Design review of a minibinder against a DUF4304 domain-containing protein

The target was a DUF4304 domain-containing protein from Chloroflexota.

Target sequence: MKDIPEKIQKHFEFLFQMGFKISDPISRGGLGNWILYIQSNKFNIKVLQDKNEIYLSLAAPRKSNKKISELQFVSLDSVIGYFSKDLTYQNLKNNSGDIDAQMLKLANVLKSNYNNICLFFEKKKYTLIKEEFEVFLEARRKHFLSPYGYKSKKK

Starting binder sequence: DEVEEDIKKIFKQIDKLIRKAKGNPKKRKKLKRLRKKVEKFEKKYGSFSRDDVNYAQDKVDSIAERA

Modelled complex:
Amino acid sequence: MKDIPEKIQKHFEFLFQMGFKISDPISRGGLGNWILYIQSNKFNIKVLQDKNEIYLSLAAPRKSNKKISELQFVSLDSVIGYFSKDLTYQNLKNNSGDIDAQMLKLANVLKSNYNNICLFFEKKKYTLIKEEFEVFLEARRKHFLSPYGYKSKKK
Amino acid sequence: DEVEEDIKKIFKQIDKLIRKAKGNPKKRKKLKRLRKKVEKFEKKYGSFSRDDVNYAQDKVDSIAERA
């Protein structure tokens, strides 16, 4: 609502100091959730609120006349998992639906990984790694959809 | 028109993922709940926006790509 843009400005201030800008107006889906886009020439961020949960996803900058909502977004966790070589990487789940705590944790994760994310979406590098990243995503999906989603045990 | 096509793809994707998640009742339950939410919205309002498609796709991806 009104305070969501203020919370974004507060917790993600470092991004706006780097020239990132909130896309206006804020989009609201009829399915009872809101989406906010933060754009830049380095990469784009989609902030999705689903009830008490906040999700970040990322997209490459686009030179086309495509709307930001039409870009291909991938989850923050999958991008970090890819360059960290960790198939099952997840940032810690937030404590009990506190929106401010979730935004603080996500902002810290994004800040800590900022340079690697910029490198991932660098135009020449992204073109080269995109096929390998898609293979990584498929392996990640197979893992989390399996009955137990677990690592091999020595036996 | 693209929105309508994308919603149809999302229903097919959900049904496929429900089958792939056999033996994973937590994932199947989440996917069925999502499918029902999208179905009820379609019946009540008759149309979807691009942001509705993006939300539904993000939820499908989140269910498929997280513990």

Every structure and outcome described here came from computational prediction, not from measurement.

Step 1. K20R in helix 1 and K37Q in helix 2 together scored below the starting binder, which remained the baseline. Binder K20 had only grazed target L145, whereas K37 had packed against target L31 and hydrogen-bonded to its backbone. The variant could not be placed reliably on the target, so disruption at L31 was only a possible explanation.

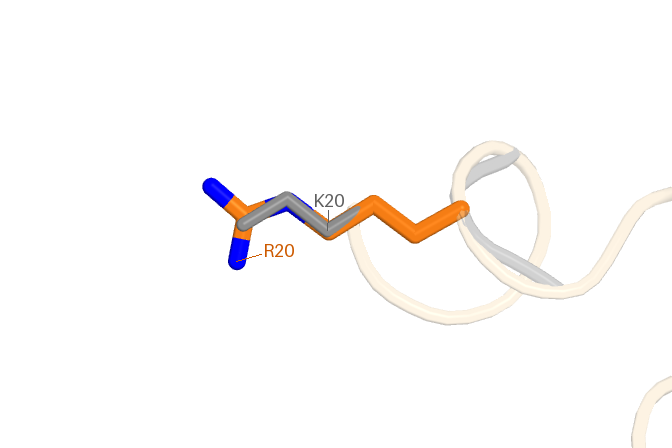
K20R overlaid on the baseline pose, with the old side chain gray and the new one orange; target residues, blue in close-ups, were too distant to draw. The close-ups each come from a single predicted structure, whose polar contacts are dashed; some don't hold up in repeat predictions, and the text doesn't count them.

Step 2. R66Y, in the binder's C-terminal loop, was predicted to be strongly deleterious and was dropped. R66 had rested against target Y55. Tyrosine replaced a flexible cation with a neutral ring, but without a dependable model of the complex, the cause of the decline stayed unclear.

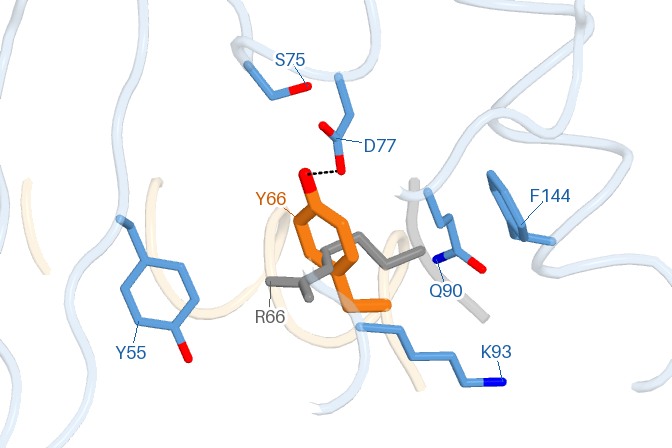
R66Y with target Y55, S75, D77, Q90, K93 and F144.

Step 3. The calculation heavily disfavored K37R in helix 2 combined with R66T in the terminal loop, and the baseline stood. The original residues had touched target L31 and Y55, respectively. No trustworthy binding arrangement emerged, and the effects of the two changes could not be separated.

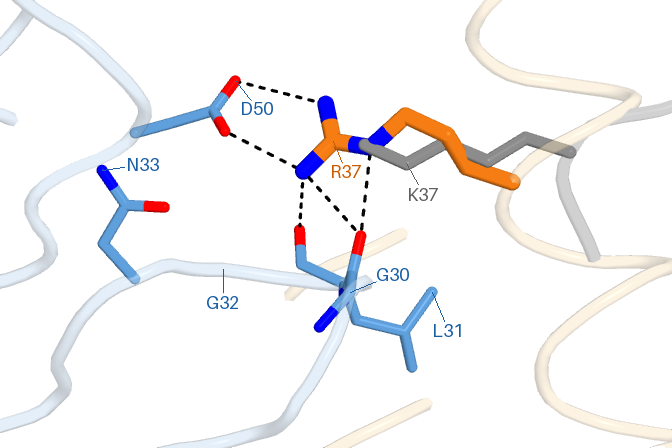
K37R with target G30, L31, G32, N33 and D50.

Step 4. A variant with A64G and E65P, at the end of helix 3, was predicted to bind far worse and was discarded. Binder A64 had packed against target R141 and L145, while E65 had formed a salt bridge with R141 and a backbone hydrogen bond to target R140. The new contacts were uncertain, but glycine and proline both tend to destabilize helices, and the charge that paired with R141 was gone.

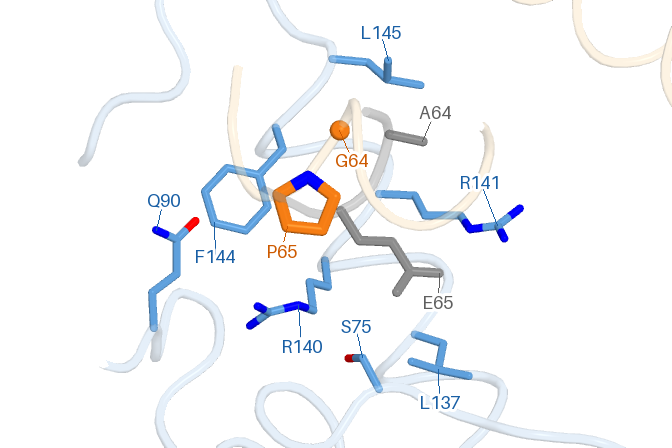
A64G and E65P overlaid on the baseline pose, with target R140, R141, F144 and L145.

Step 5. K22F and N24L, in the loop after helix 1, were predicted to be deleterious and were not kept. Binder F22 only brushed target P147, as the lysine had. L24 lay against target L145, S146 and P147 but lacked the asparagine's hydrogen bond to the S146 backbone. The added contacts, including binder L17 against L145, apparently did not make up for replacing these polar loop residues.

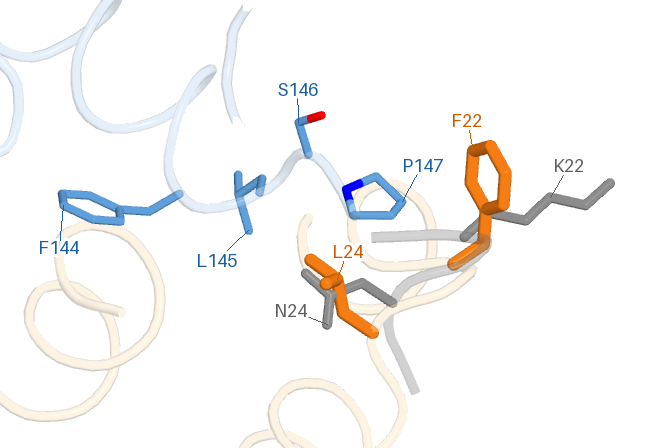
K22F and N24L with target F144, L145, S146 and P147.

Step 6. D61S in helix 3 and R66H in the terminal loop were predicted to be neutral together, leaving the baseline in place. Binder position 61 lost its salt bridge with target R141. Position 66 left target Y55 to pack against target D77 and Q90, with a hydrogen bond to D77. Loss and gain may have cancelled, or both may have mattered little.

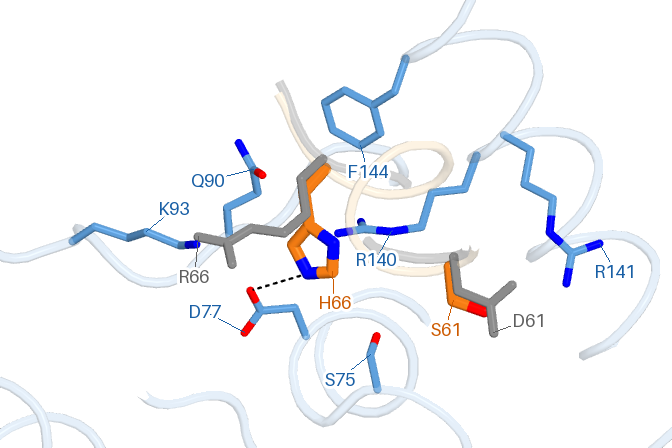
D61S and R66H with target D77, Q90, R140, R141 and F144.

Step 7. A21L in helix 1 scored far below the baseline and was set aside. The alanine had made only glancing contact with target L145, and the leucine variant had no reliable docked position. A larger side chain may not have fitted there, although the contacts did not establish this.

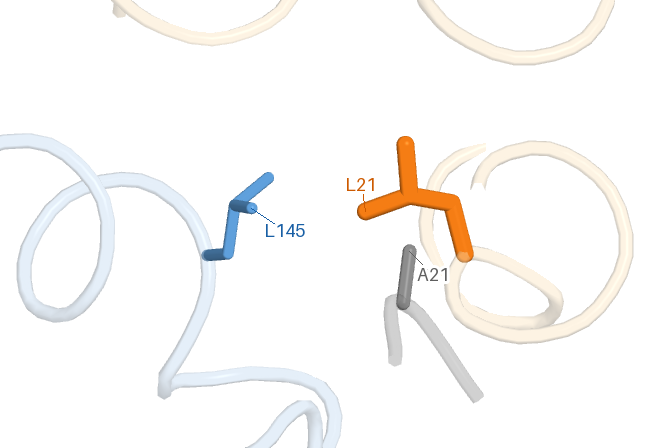
A21L with target L145.

Step 8. D52P and E65L, both in helix 3, were predicted to be highly damaging and were rejected. Binder D52 had hydrogen-bonded to the backbone of target G30 and L31, and E65 had paired with target R141. The complex could not be modelled with confidence. Removing these carboxylates or putting proline into the helix could each have contributed.

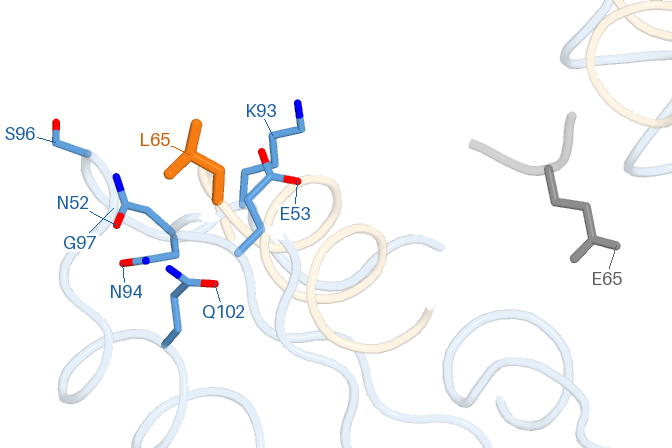
E65L overlaid on the baseline pose, with target residues including N52, E53, K93 and N94.

Step 9. With Y55F in helix 3, the binder was predicted to bind better, and this became the baseline. The tyrosine had packed among target L31, N33, L48 and D50, hydrogen-bonding to N33 and D50. Phenylalanine gave up those bonds and settled against target L31, G32, W34, I35 and L48. Nearby, binder F41 and Y45 gained contact with target R28, while binder K37 and D51 lost hydrogen bonds. The inference was that a ring without a hydroxyl sat more comfortably in this largely hydrophobic patch.

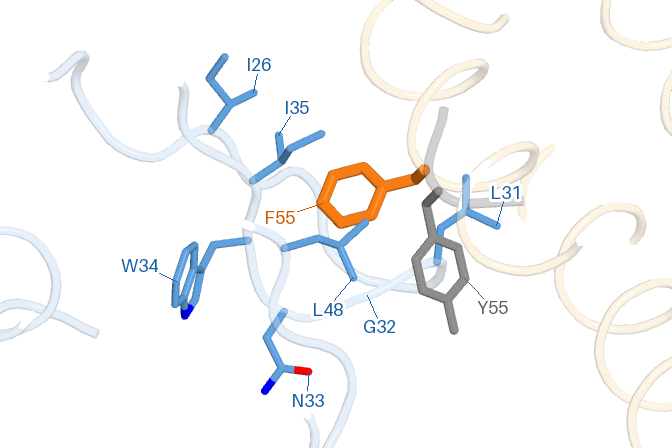
Y55F with target L31, G32, N33, W34, I35 and L48.

Step 10. L17Y in helix 1 and K37R in helix 2 were favored by the calculation, and both were carried forward. Binder L17 had scarcely reached target R141 and L145, whereas Y17 packed against both and hydrogen-bonded to R141. Binder R37 kept the salt bridge that K37 now made with target D50 and added packing against target L31, though it still lay near the positive target K51. Either longer side chain could have supplied the gain.

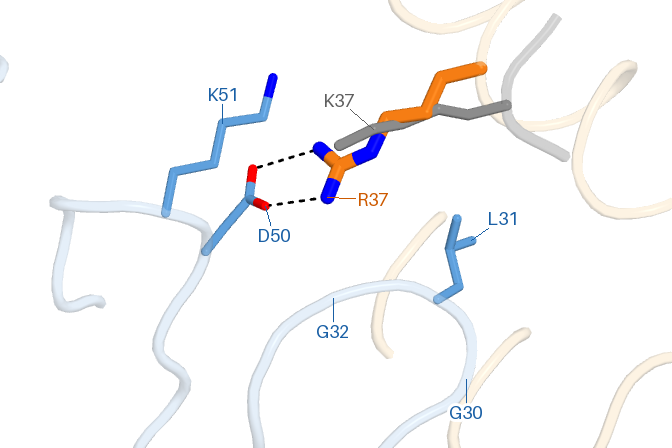
K37R with target G30, L31, G32, D50 and K51.

Step 11. I63Y in helix 3 scored about level with the baseline and was not adopted. The isoleucine had made no persistent target contact, and the tyrosine merely skimmed target L145, while binder A21 and N24 lost their packing against that residue. Extra bulk at this peripheral position seemed to offer little.

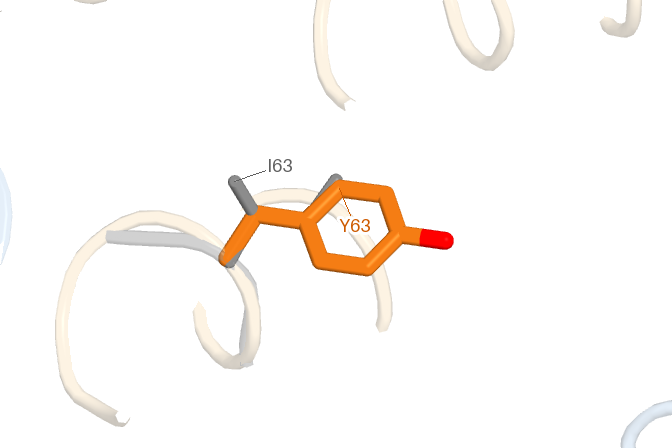
I63Y, with no target residue near enough to draw.

Step 12. D58S in helix 3 and R66T in the terminal loop were predicted to be beneficial and entered the baseline. Binder position 58 traded a salt bridge with target K46 for a hydrogen bond and stayed against target L48. Position 66 gave up the salt bridge it had by then formed with target D77, leaving only faint contacts. Meanwhile, binder N54 gained a backbone hydrogen bond to K46, and binder K59 packed against target Y55, so the smaller residues may have let helix 3 seat better. K37R and R66T, heavily disfavored together in step 3, now coexisted, suggesting that their effect depended on the surrounding sequence.

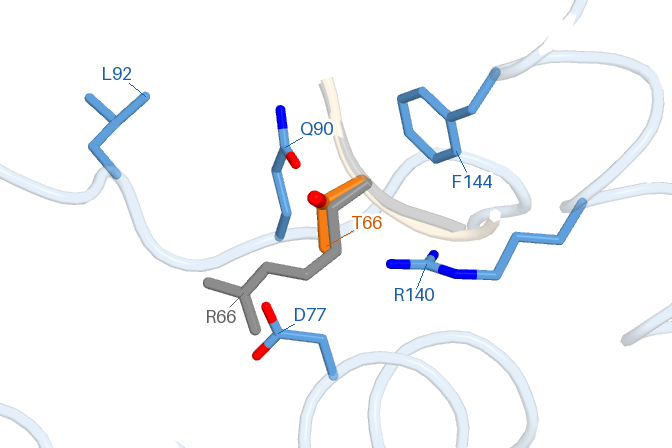
R66T with target D77, Q90, L92, R140 and F144.

Step 13. P25E, at the start of helix 2, was predicted to be tolerated without benefit, so proline stayed. Neither residue engaged the target consistently. The contacts of binder D51 and D52 shifted along the target loop spanning I26 to L31, with no evident net effect.

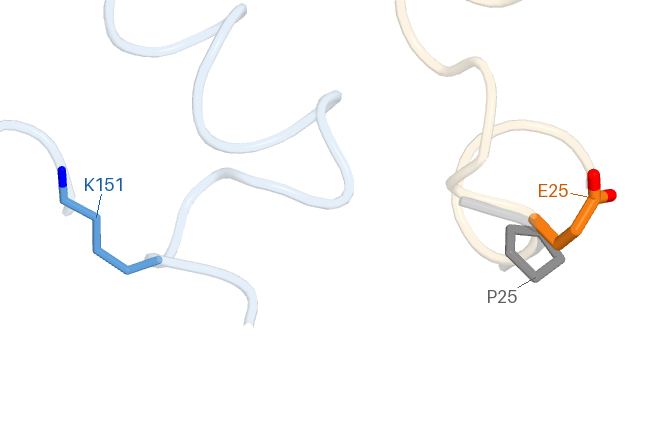
P25E with target K151.

Step 14. K26R in helix 2 and F55R in helix 3 were predicted to be severely damaging and were dropped. Binder position 26 had no lasting target contact in either form. R55 hydrogen-bonded to target S27 but also lay against target L31, I35 and L48. Placing a charge among those hydrophobic side chains was the likelier cost, though the pair did not isolate it.

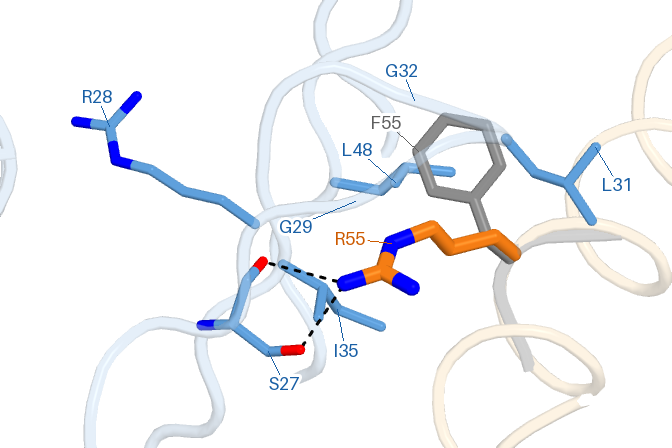
F55R with target S27, L31, G32, I35 and L48.

Step 15. Combining K27T in helix 2 with A64V in helix 3 gave a variant that scored far below the baseline and was not retained. Binder position 27 stayed marginal, moving from target F144 to L145. V64 touched target R141 as well as L145, but binder F55, K59 and A67 lost contacts with target Q49, Y55 and Q90, respectively. Valine is bulkier and less suited to a helix than alanine, and may have displaced helix 3, although K27T could also have contributed.

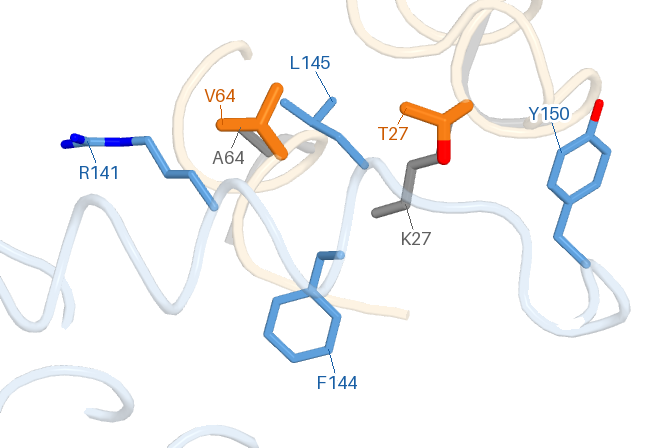
K27T and A64V with target R141, F144, L145 and Y150.

Step 16. K26M in helix 2 and N54D in helix 3 were strongly disfavored by the calculation, and neither was kept. Binder position 26 again made no stable contact. N54 had hydrogen-bonded to target Y37, K46 and the S69 backbone, whereas D54 retained only the bond to Y37. Aspartate lacks the hydrogen-bond donor of the asparagine side chain, which plausibly undid this network despite the positive K46 nearby.

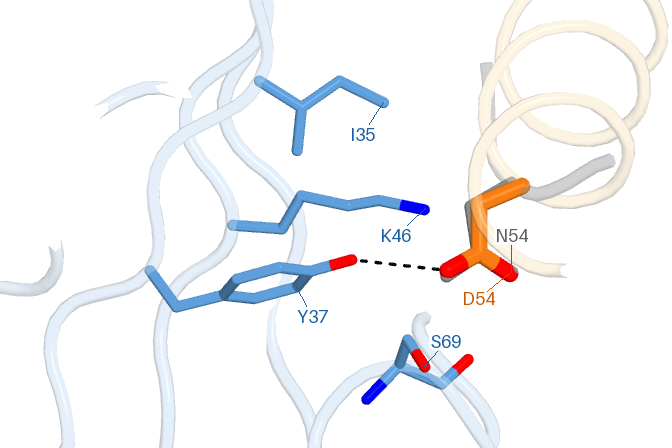
N54D with target I35, Y37, K46 and S69.

Step 17. The binder carrying F55Y in helix 3 and A67N at the C-terminus was predicted to bind much worse, so the baseline held. N67 preserved the alanine's contacts with target Q90 and F144. Binder Y55 regained its hydrogen bond to target D50 but lacked the phenylalanine's packing against target G32, Q49 and D50. Together with step 9, this pointed to the hydroxyl, without excluding a cost from A67N.

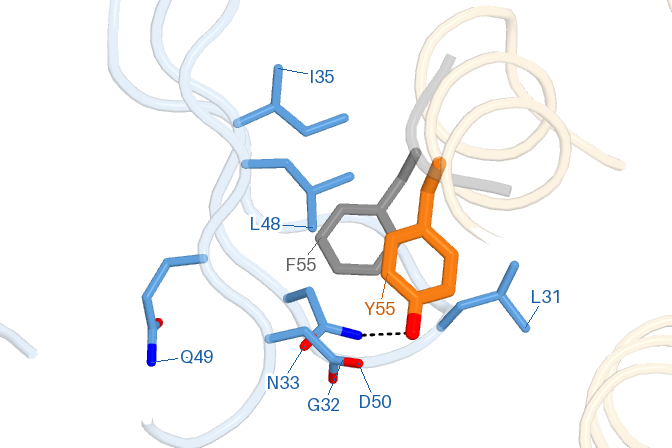
F55Y with target L31, G32, L48, Q49 and D50.

Step 18. F41E in helix 2 and F55M in helix 3 were predicted to be neutral as a pair and were not taken up. Binder E41 lay against target G30 and L31, as the phenylalanine had. M55 nestled among target L31, W34, I35 and L48, while binder R37 and F48 gained packing against L31. This suggested that nonpolar character mattered more at position 55 than an aromatic ring.

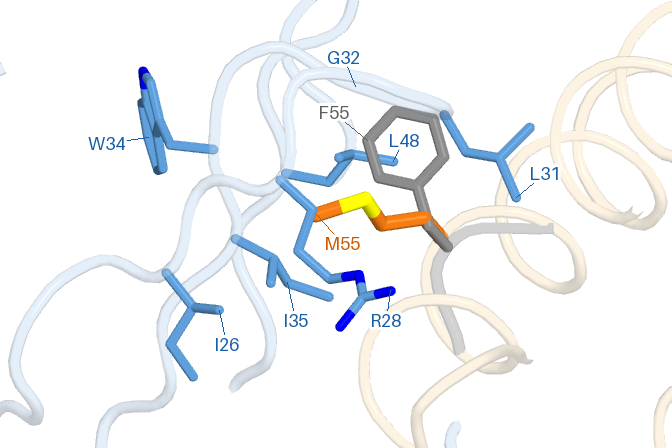
F55M with target L31, G32, W34, I35 and L48.

The best design overall was the baseline set in step 12, carrying L17Y, K37R, Y55F, D58S and R66T. It scored far above the starting binder, and its interface was predicted with confidence.

Final binder sequence: DEVEEDIKKIFKQIDKYIRKAKGNPKKRKKLKRLRKRVEKFEKKYGSFSRDDVNFAQSKVDSIAETA

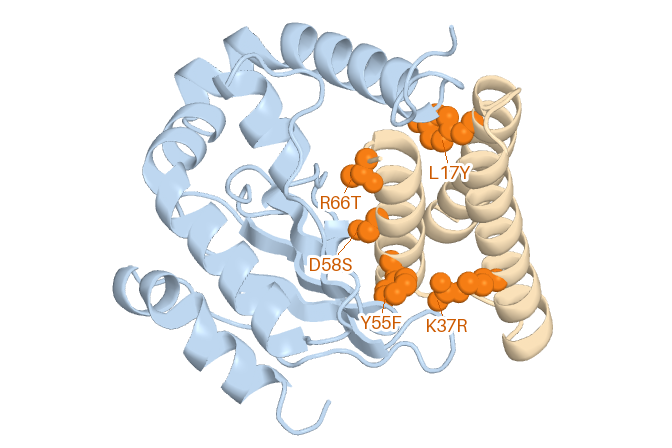
The final complex, with the target pale blue, the binder pale orange and the side chains that differ from the start shown as orange spheres.

The predictions favored an interface carried mainly by binder helix 3, with a nonpolar side chain at position 55 against target L31 and L48. Phenylalanine there was the only gain traced to a single change, and methionine was tolerated alongside F41E. Polar binder residues surrounded it: asparagine at 54 for target Y37, K46 and S69, serine at 58 for target K46, and lysine at 59 and arginine at 37 for target D50. At a second patch, around target R141 and L145, the favored binder offered tyrosine at 17, glutamate at 65, small alanines at 21 and 64, and asparagine at 24 to hydrogen-bond to the target backbone. Most of these preferences rested on paired changes or modelled contacts alone.

The calculation disfavored designs with tyrosine or arginine at binder position 55, aspartate at 54, larger residues at 21 or 64, tyrosine at 66, hydrophobic replacements at 22 and 24, or glycine and proline introduced into helix 3. An added hydrogen bond or salt bridge did not reliably improve predicted binding. What the predictions favored was an intact, closely seated helix 3, nonpolar where it met the target's hydrophobic patch and polar around it.